# Side-chain swaps in a minibinder against biotin carboxyl carrier protein

The target, a bacterial biotin carboxyl carrier protein of acetyl-CoA carboxylase: MDINTVKQLAELMDAHGLTRIEVCEGDHRVCLSKQTTTIHSQPPAAGVAPGQAAVPAAAGHPEGAAPVATQDKPGEVLTAPLVGMVYLSPEPGAKPFVAEGQRVKQGDTLCIIEAMKVMNEFTAPRNGVVAEICTENGQLAEFGQPLFRLL

The starting binder, 66 residues long: SRELLILMYELYESNLRQNIRVLRRLERMARAGGDSKGLRAMIRRTKEYIRFYEREIRIIERELAQ

Computed backbone of the complex, before any changes:
């Protein structure tokens, strides 16, 4: 990663008020954090990636680990493929792209994720029904954050 | 380095194409009877991002030509 690319990422962090950004490219993961203003700052290091934290080694999940019914809900949870601002509608108060209970077809726009001056269309991967919208309009979504549950 | 410039070019080209694709989708929605203040604002913002990447790509092309 060249110094100029890192500078552009830092400028994006400042422009959007972000304190941490993570970019994944294949096997490479780059994390930037604005930690110059905190005493407990921990600079992220390349190659320190808990992102493959599989199931915790504790086998304590079998029967007593069903904390909320959301884990057992039917359907497929659709997650954010990148960090960005989620827009469920073009603007606050506008008609949303989809509503809970709405039937969708493969390719239908579910939301827009705006990051680094890019509008990313988040579309339905298959036909189905939107059972749940797991995020709020105008919220920052993290990588892998649940956005929708699709039946 | 030249290798980094090529990677940045590819990234910015991909970002430009994505914004253009989304712009066309938003414009179709507006024509289909959903033109609203919010939709027009999103279209405007998407157009601003397109212009940003067009400028950045032109800069990279000049650097690669040297």
């Amino acid at each position: 990663m060249d110094i100029n690319t890192v500078k552009q990422l830092a400028e994006l962090m400042d422009a959007h008020g972000l304190t941490r950004i993570e970019v994944c490219e294949g096997d490479h993961r780059v994390c930037l954090s604005k930690q110059t203003t905190t005493i407990h700052s921990q600079p992220p290091a390349a190659g320190v990636a808990p992102g493959q934290a599989a199931v915790p080694a504790a086998a304590g999940h079998p029967e007593g680990a069903a904390p909320v019914a959301t884990q057992d809900k039917p359907g497929e949870v659709l997650t954010a493929p990148l960090v960005g601002m989620v827009y469920l509608s073009p603007e606050p108060g506008a008609k949303p792209f989809v509503a809970e209970g709405q039937r969708v077809k493969q390719g239908d726009t579910l939301c827009i994720i705006e990051a680094m001056k890019v509008m990313n269309e988040f579309t339905a991967p298959r036909n189905g029904v939107v059972a749940e919208i797991c995020t709020e309009n105008g919220q920052l979504a993290e990588f892998g954050q649940p956005l929708f549950r699709l039946l | 380095s030249r290798e980094l410039l090529i990677l940045m070019y590819e990234l910015y080209e991909s970002n430009l194409r994505q914004n253009i694709r989304v712009l066309r989708r938003l414009e179709r929605m507006a024509r289909a009877g959903g033109d609203s203040k919010g939709l027009r604002a999103m279209i405007r913002r998407t157009k601003e991002y397109i212009r940003f990447y067009e400028r950045e790509i032109r800069i990279i092309e000049r650097e690669l030509a040297q």

The binder's two helices initially lay against the target's E114 to E121 stretch, where charged side chains flank the hydrophobic V118 and M119. They also reached target Y87, P90, F97 and T109.

All structures and binding outcomes here are computational predictions, not laboratory measurements. Each design applied swaps to the best design so far and was compared with it, and only improvements were kept. Because swaps came in groups, their individual effects are inferences.

## L39E and Y49M

Introducing L39E and Y49M into the binder decreased its predicted affinity. Binder E39 still touched target P90. Methionine kept the tyrosine's packing on target E114, K117 and M119 but, lacking a hydroxyl, lost the hydrogen bond to E114.

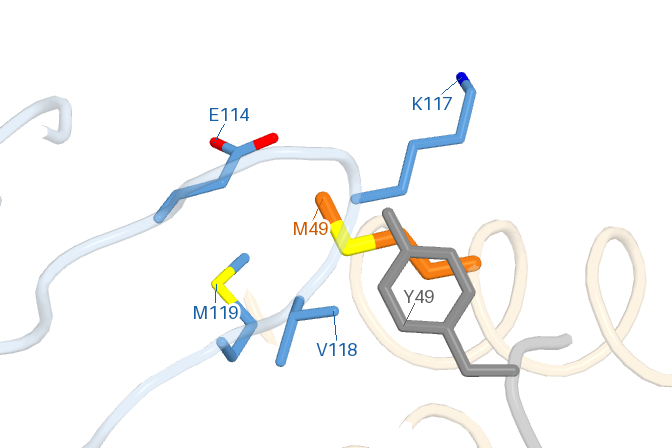
Y49M beside target E114, K117, V118 and M119, with the old side chain gray, the new one orange and target residues blue. Dashes in these pictures mark polar contacts in a single prediction; the text follows the consensus of the predictions, so the two can differ.

## V22F, Y49N and Y53N

There was reason to expect that V22F, Y49N and Y53N made binding much weaker. No reliable pose emerged. A bulky ring replaced the valine against target M119, while both tyrosines on target K117 shrank, so crowding and lost packing were both plausible.

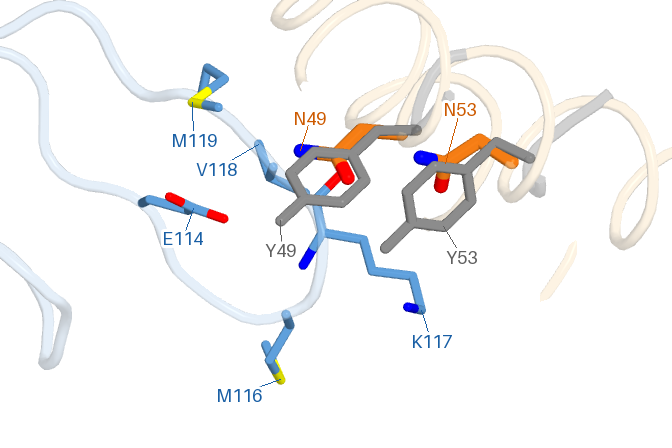
Y49N and Y53N, overlaid on the earlier pose, near target E114 and M116 to M119.

## S1L and Y53K

The S1L, Y53K variant was predicted to associate less readily. Binder position 1 stayed clear of the target. Unlike the tyrosine, K53 only grazed target K117 and V118 and made no hydrogen bond to the M116 backbone. The pose shifted, and binder Q18 lost its contacts.

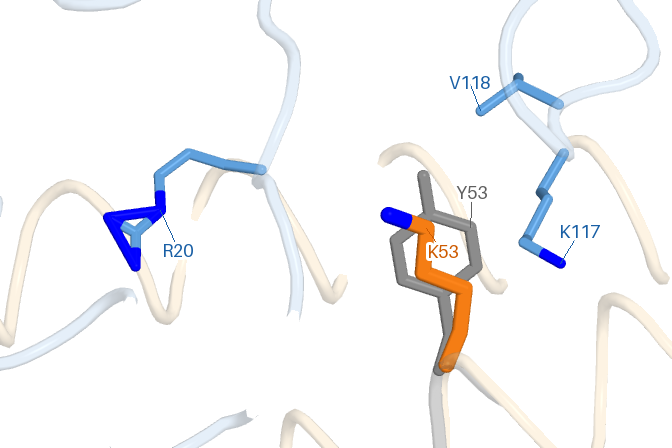
Y53K near target R20, K117 and V118, with the old binder overlaid on the new pose.

## Y12N and M42I

Y12N and M42I rendered the binder less potent in the prediction. Binder position 12 had no stable contact before or after, and isoleucine met target Y87 and P90 as methionine had. The pose moved, but these contacts did not explain the decline.

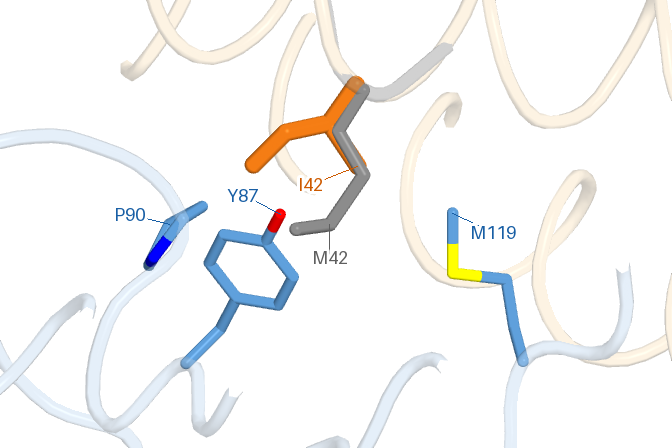
M42I near target Y87, P90 and M119, with the old binder overlaid on the new pose.

## R25N and Y49N

R25N with Y49N was a predicted improvement, and both were carried forward. Binder N25 hydrogen-bonded to target E121, replacing arginine's salt bridge there and its bond to T109. Binder N49 packed less extensively but kept the bond to target E114 and added one to the K117 backbone. Short amides seemed to suit the shifted pose, in which binder M42 also reached target M119.

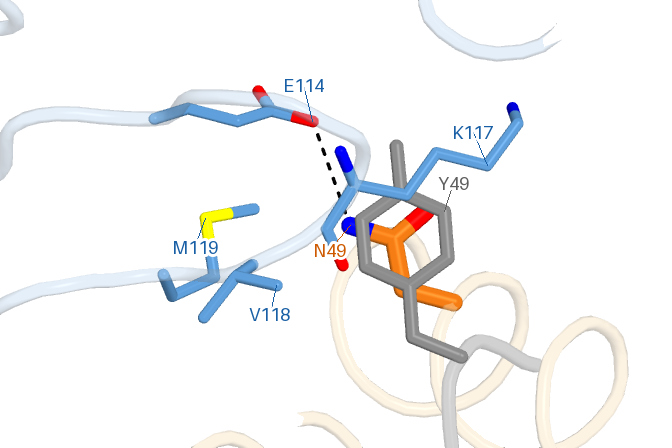
Y49N beside target E114, K117, V118 and M119.

## L39A, N49Y and Y53W

The binder bearing L39A, N49Y and Y53W was expected to engage the target more tightly, and became the best design so far. Alanine still reached target P90, and the restored tyrosine regained packing on target E114 and M119. Binder W53 covered target K117 and V118, hydrogen-bonding to the backbone of K117 instead of M116. As the pose shifted, binder L4 and M8 met target L9 and L12, extending the hydrophobic interface.

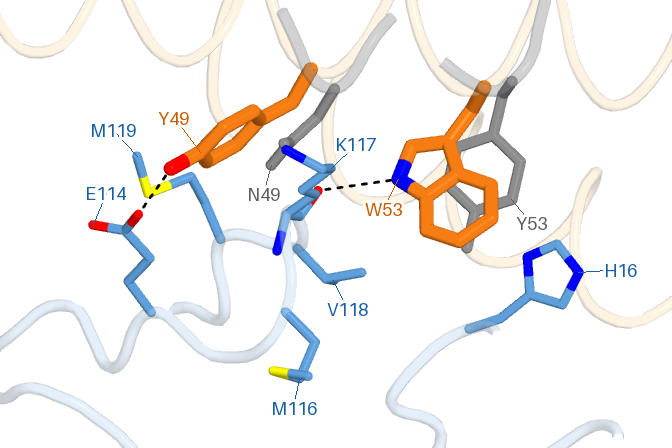
N49Y and Y53W with target H16, E114 and M116 to M119.

## V22E and F52Y

Introducing V22E and F52Y sharply decreased predicted affinity. Where valine had packed on target M119 and E121, glutamate put a negative charge beside E121, probably causing repulsion. Binder Y52 lay on target K117 as phenylalanine had.

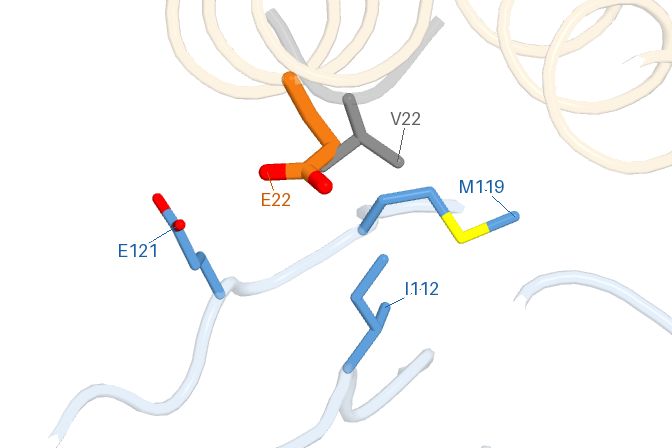
V22E beside target I112, M119 and E121.

## L4R and R45I

L4R and R45I were expected to make binding weaker. Binder R4 gave up leucine's packing on target Q8 and L9. Binder I45 still touched target M119 but could not replace arginine's salt bridge to E114.

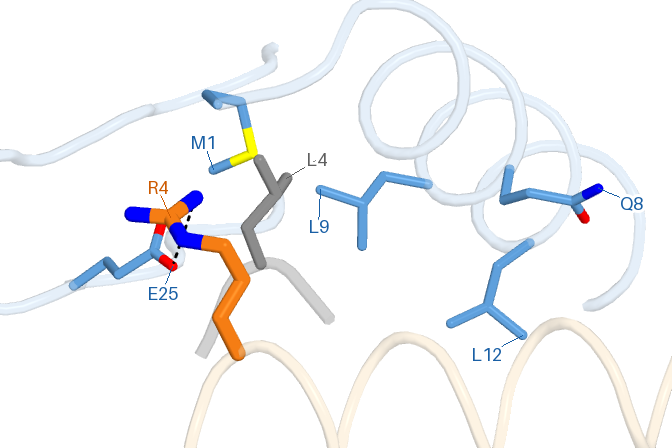
L4R near target M1, Q8, L9, L12 and E25.

## E3K, L7F and F52T

The E3K, L7F, F52T variant was modelled as associating less readily. Binder K3 turned a like-charge approach to target E25 into a salt bridge, and F7 exchanged target V23 for L12. However, the small T52 scarcely reached target K117. Altered packing may have outweighed the better charge pairing.

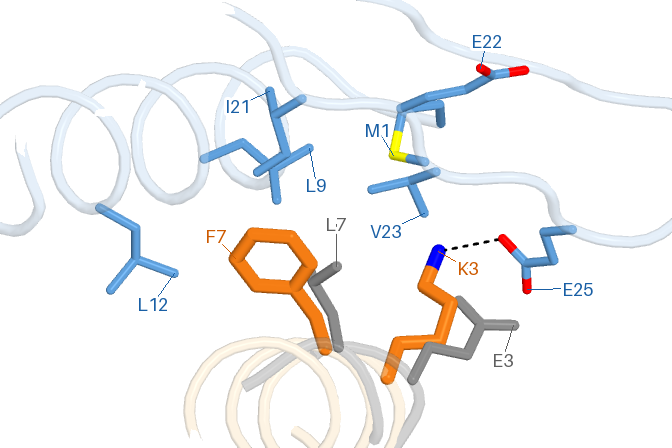
L7F and E3K near target M1, L9, L12, I21, E22, V23 and E25.

## Y12H, M42L and R45F

Y12H, M42L and R45F rendered the binder far less potent in the prediction. The pose shifted, and binder L42 added contact with target M119 and a backbone hydrogen bond to P90. Binder H12, though, lost tyrosine's packing and hydrogen bond with target H16, while F45 forfeited the salt bridge to target E114 and only brushed M119.

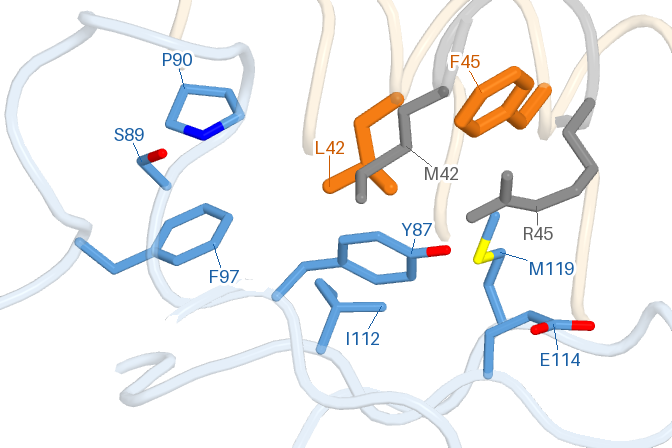
M42L and R45F among target Y87, S89, P90, F97, I112, E114 and M119.

## L7F and R45I

L7F with R45I was a predicted setback. Leucine had fitted against target L9, I21 and V23, whereas the rigid ring met only L12. Binder L4 and M8 lost packing nearby, and the salt bridge to target E114 again disappeared.

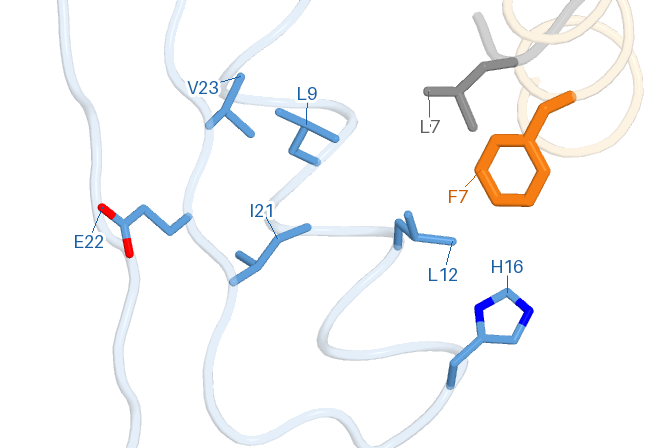
L7F near target L9, L12, H16, I21, E22 and V23.

## Q18W and A39S

The binder bearing Q18W and A39S was expected to engage the target far less tightly, and its placement was uncertain. Glutamine had packed on target V118 and hydrogen-bonded to the M119 backbone, where tryptophan may have been too bulky. Serine added polarity at the contact with target P90.

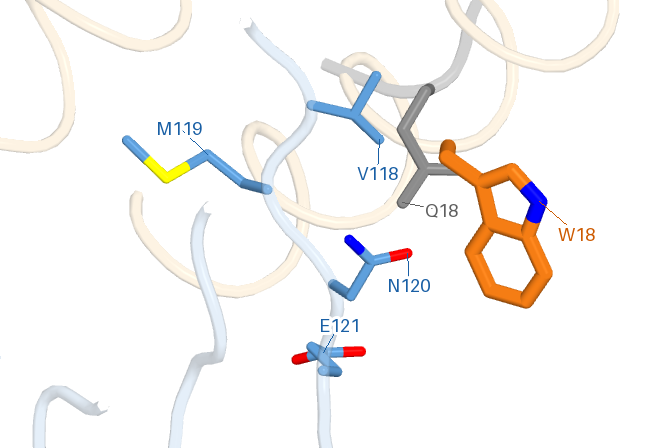
Q18W near target V118, M119, N120 and E121.

## Y12N, V22Y and Y49E

Introducing Y12N, V22Y and Y49E greatly decreased predicted affinity and left no dependable pose. Going by the earlier structure, the swaps removed a ring from target H16, crowded target M119 and brought a like charge toward target E114. Any of these could have contributed.

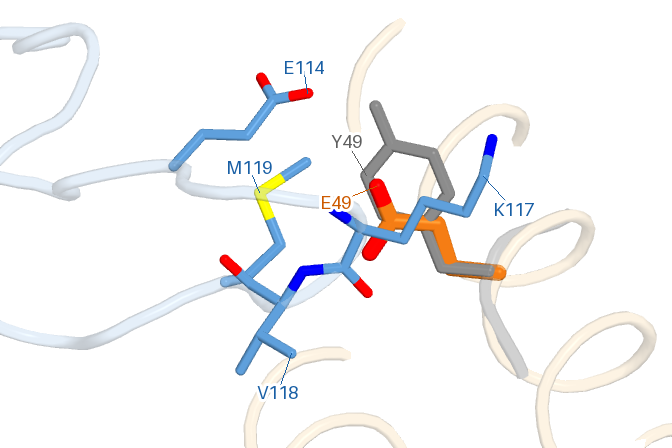
Y49E, overlaid on the earlier pose, near target E114, K117, V118 and M119.

## R40K and R45Y

There was reason to expect that R40K and R45Y made binding much weaker. Binder position 40 only skimmed target E91 either way. Binder Y45 lost the salt bridge to target E114 and most contact with M119, making it the likelier cause.

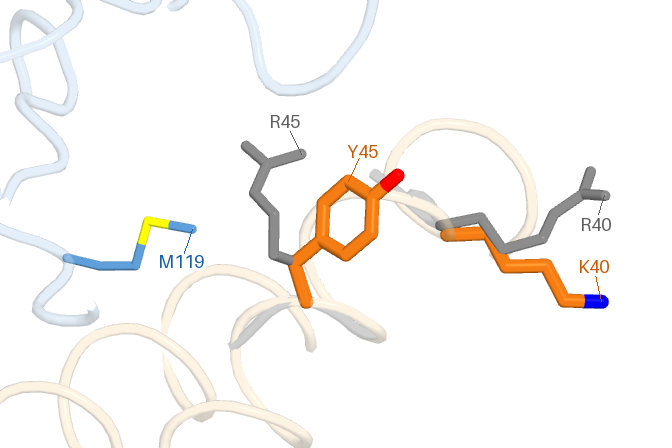
R45Y and R40K with target M119, the old binder overlaid on the new pose.

## N19I, K37P and Y49Q

The N19I, K37P, Y49Q variant was predicted to associate far less readily, with no trustworthy pose. Isoleucine could not reproduce asparagine's hydrogen bonds to the backbone of target K117 and M119, and glutamine removed the ring packed on those residues. Proline constrained a binder loop that had hardly touched target E91.

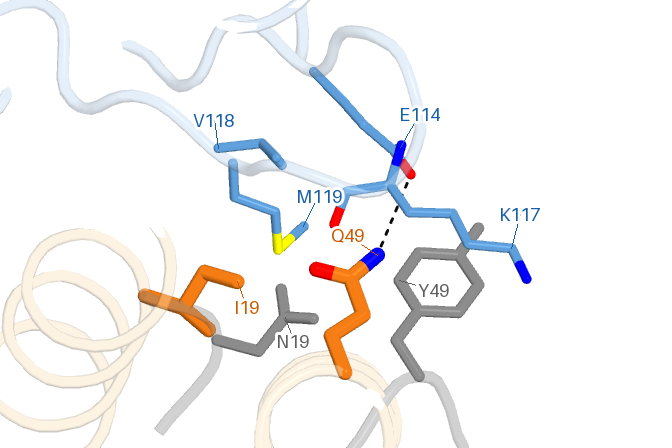
Y49Q and N19I near target E114, K117, V118 and M119.

## Q18K and A41K

Q18K and A41K rendered the binder more potent in the prediction, and both were kept. Binder K18 retained packing on target V118 but lost the hydrogen bond to the M119 backbone, while K41 loosened alanine's contact with target E91. Binder R21, however, gained a salt bridge to target E121. That pairing, and added positive charge near acidic residues, may explain the gain.

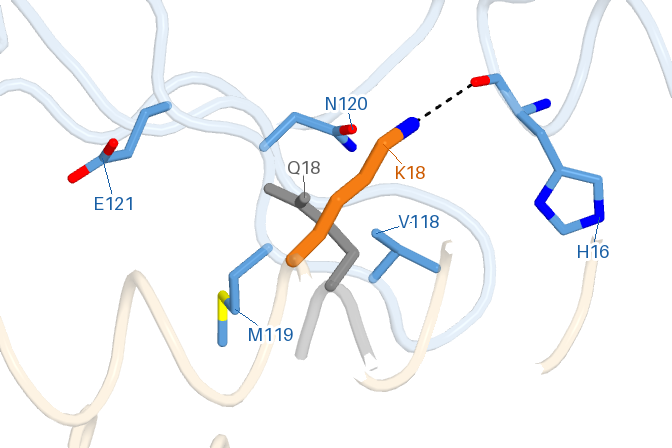
Q18K near target H16, V118, M119, N120 and E121.

## N25Q, L26A and F52Y

N25Q, L26A and F52Y together were a large predicted setback. The longer glutamine lost asparagine's hydrogen bonds to target T109 and E121, and alanine no longer reached target F97. Binder Y52 stayed on target K117, but the pose shifted, separating binder M42 from target Y87 and binder T46 from target M119.

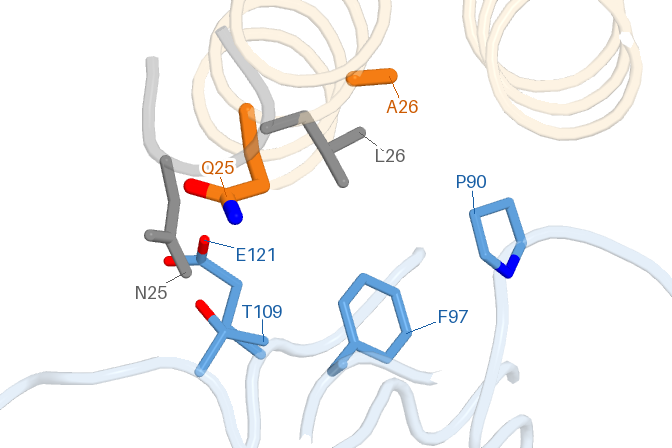
N25Q and L26A near target P90, F97, T109 and E121.

## What this target wants

The best design overall carried Q18K, R25N, L39A, A41K and Y53W. It was predicted to bind far better than the start, with a confidently modelled interface.

Its sequence: SRELLILMYELYESNLRKNIRVLRNLERMARAGGDSKGARKMIRRTKEYIRFWEREIRIIERELAQ

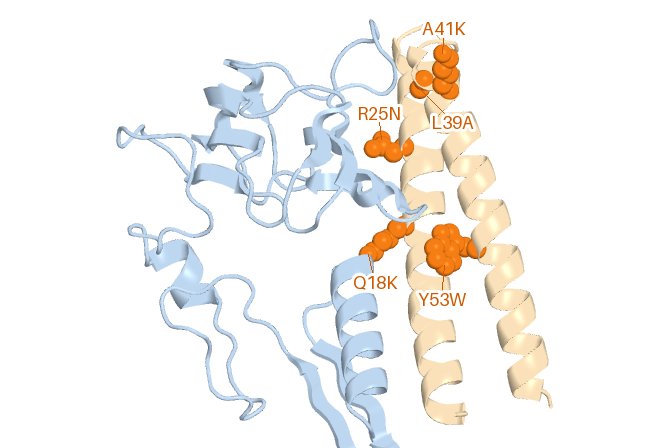
The final complex, with the target pale blue, the binder pale orange and side chains changed from the start as orange spheres.

The predictions favor covering target K117, V118 and M119 with the binder's aromatic Y49, F52 and W53, supported by N15, K18 and T46, while binder N19 hydrogen-bonds to the backbone beneath. Asparagine was also workable at binder position 49 in one setting.

The flanking glutamates call for complementary partners: binder R45 and Y49 for target E114, and binder R21 and N25 for target E121, with N25 also reaching T109. Hydrophobic contacts complete the interface, with compact binder V22 on target I112 and M119, binder L26 and M29 on target F97, binder A39 and M42 around target P90, and binder L7 on target L9.

With the caveat that no swap was tested alone, the predictions argue against acids beside the target's glutamates, aromatic rings at binder positions 7, 18 and 22, and giving up the arginine at 45 or the ring at 53. Both designs with F52Y also fared much worse, although its own contact offered no explanation.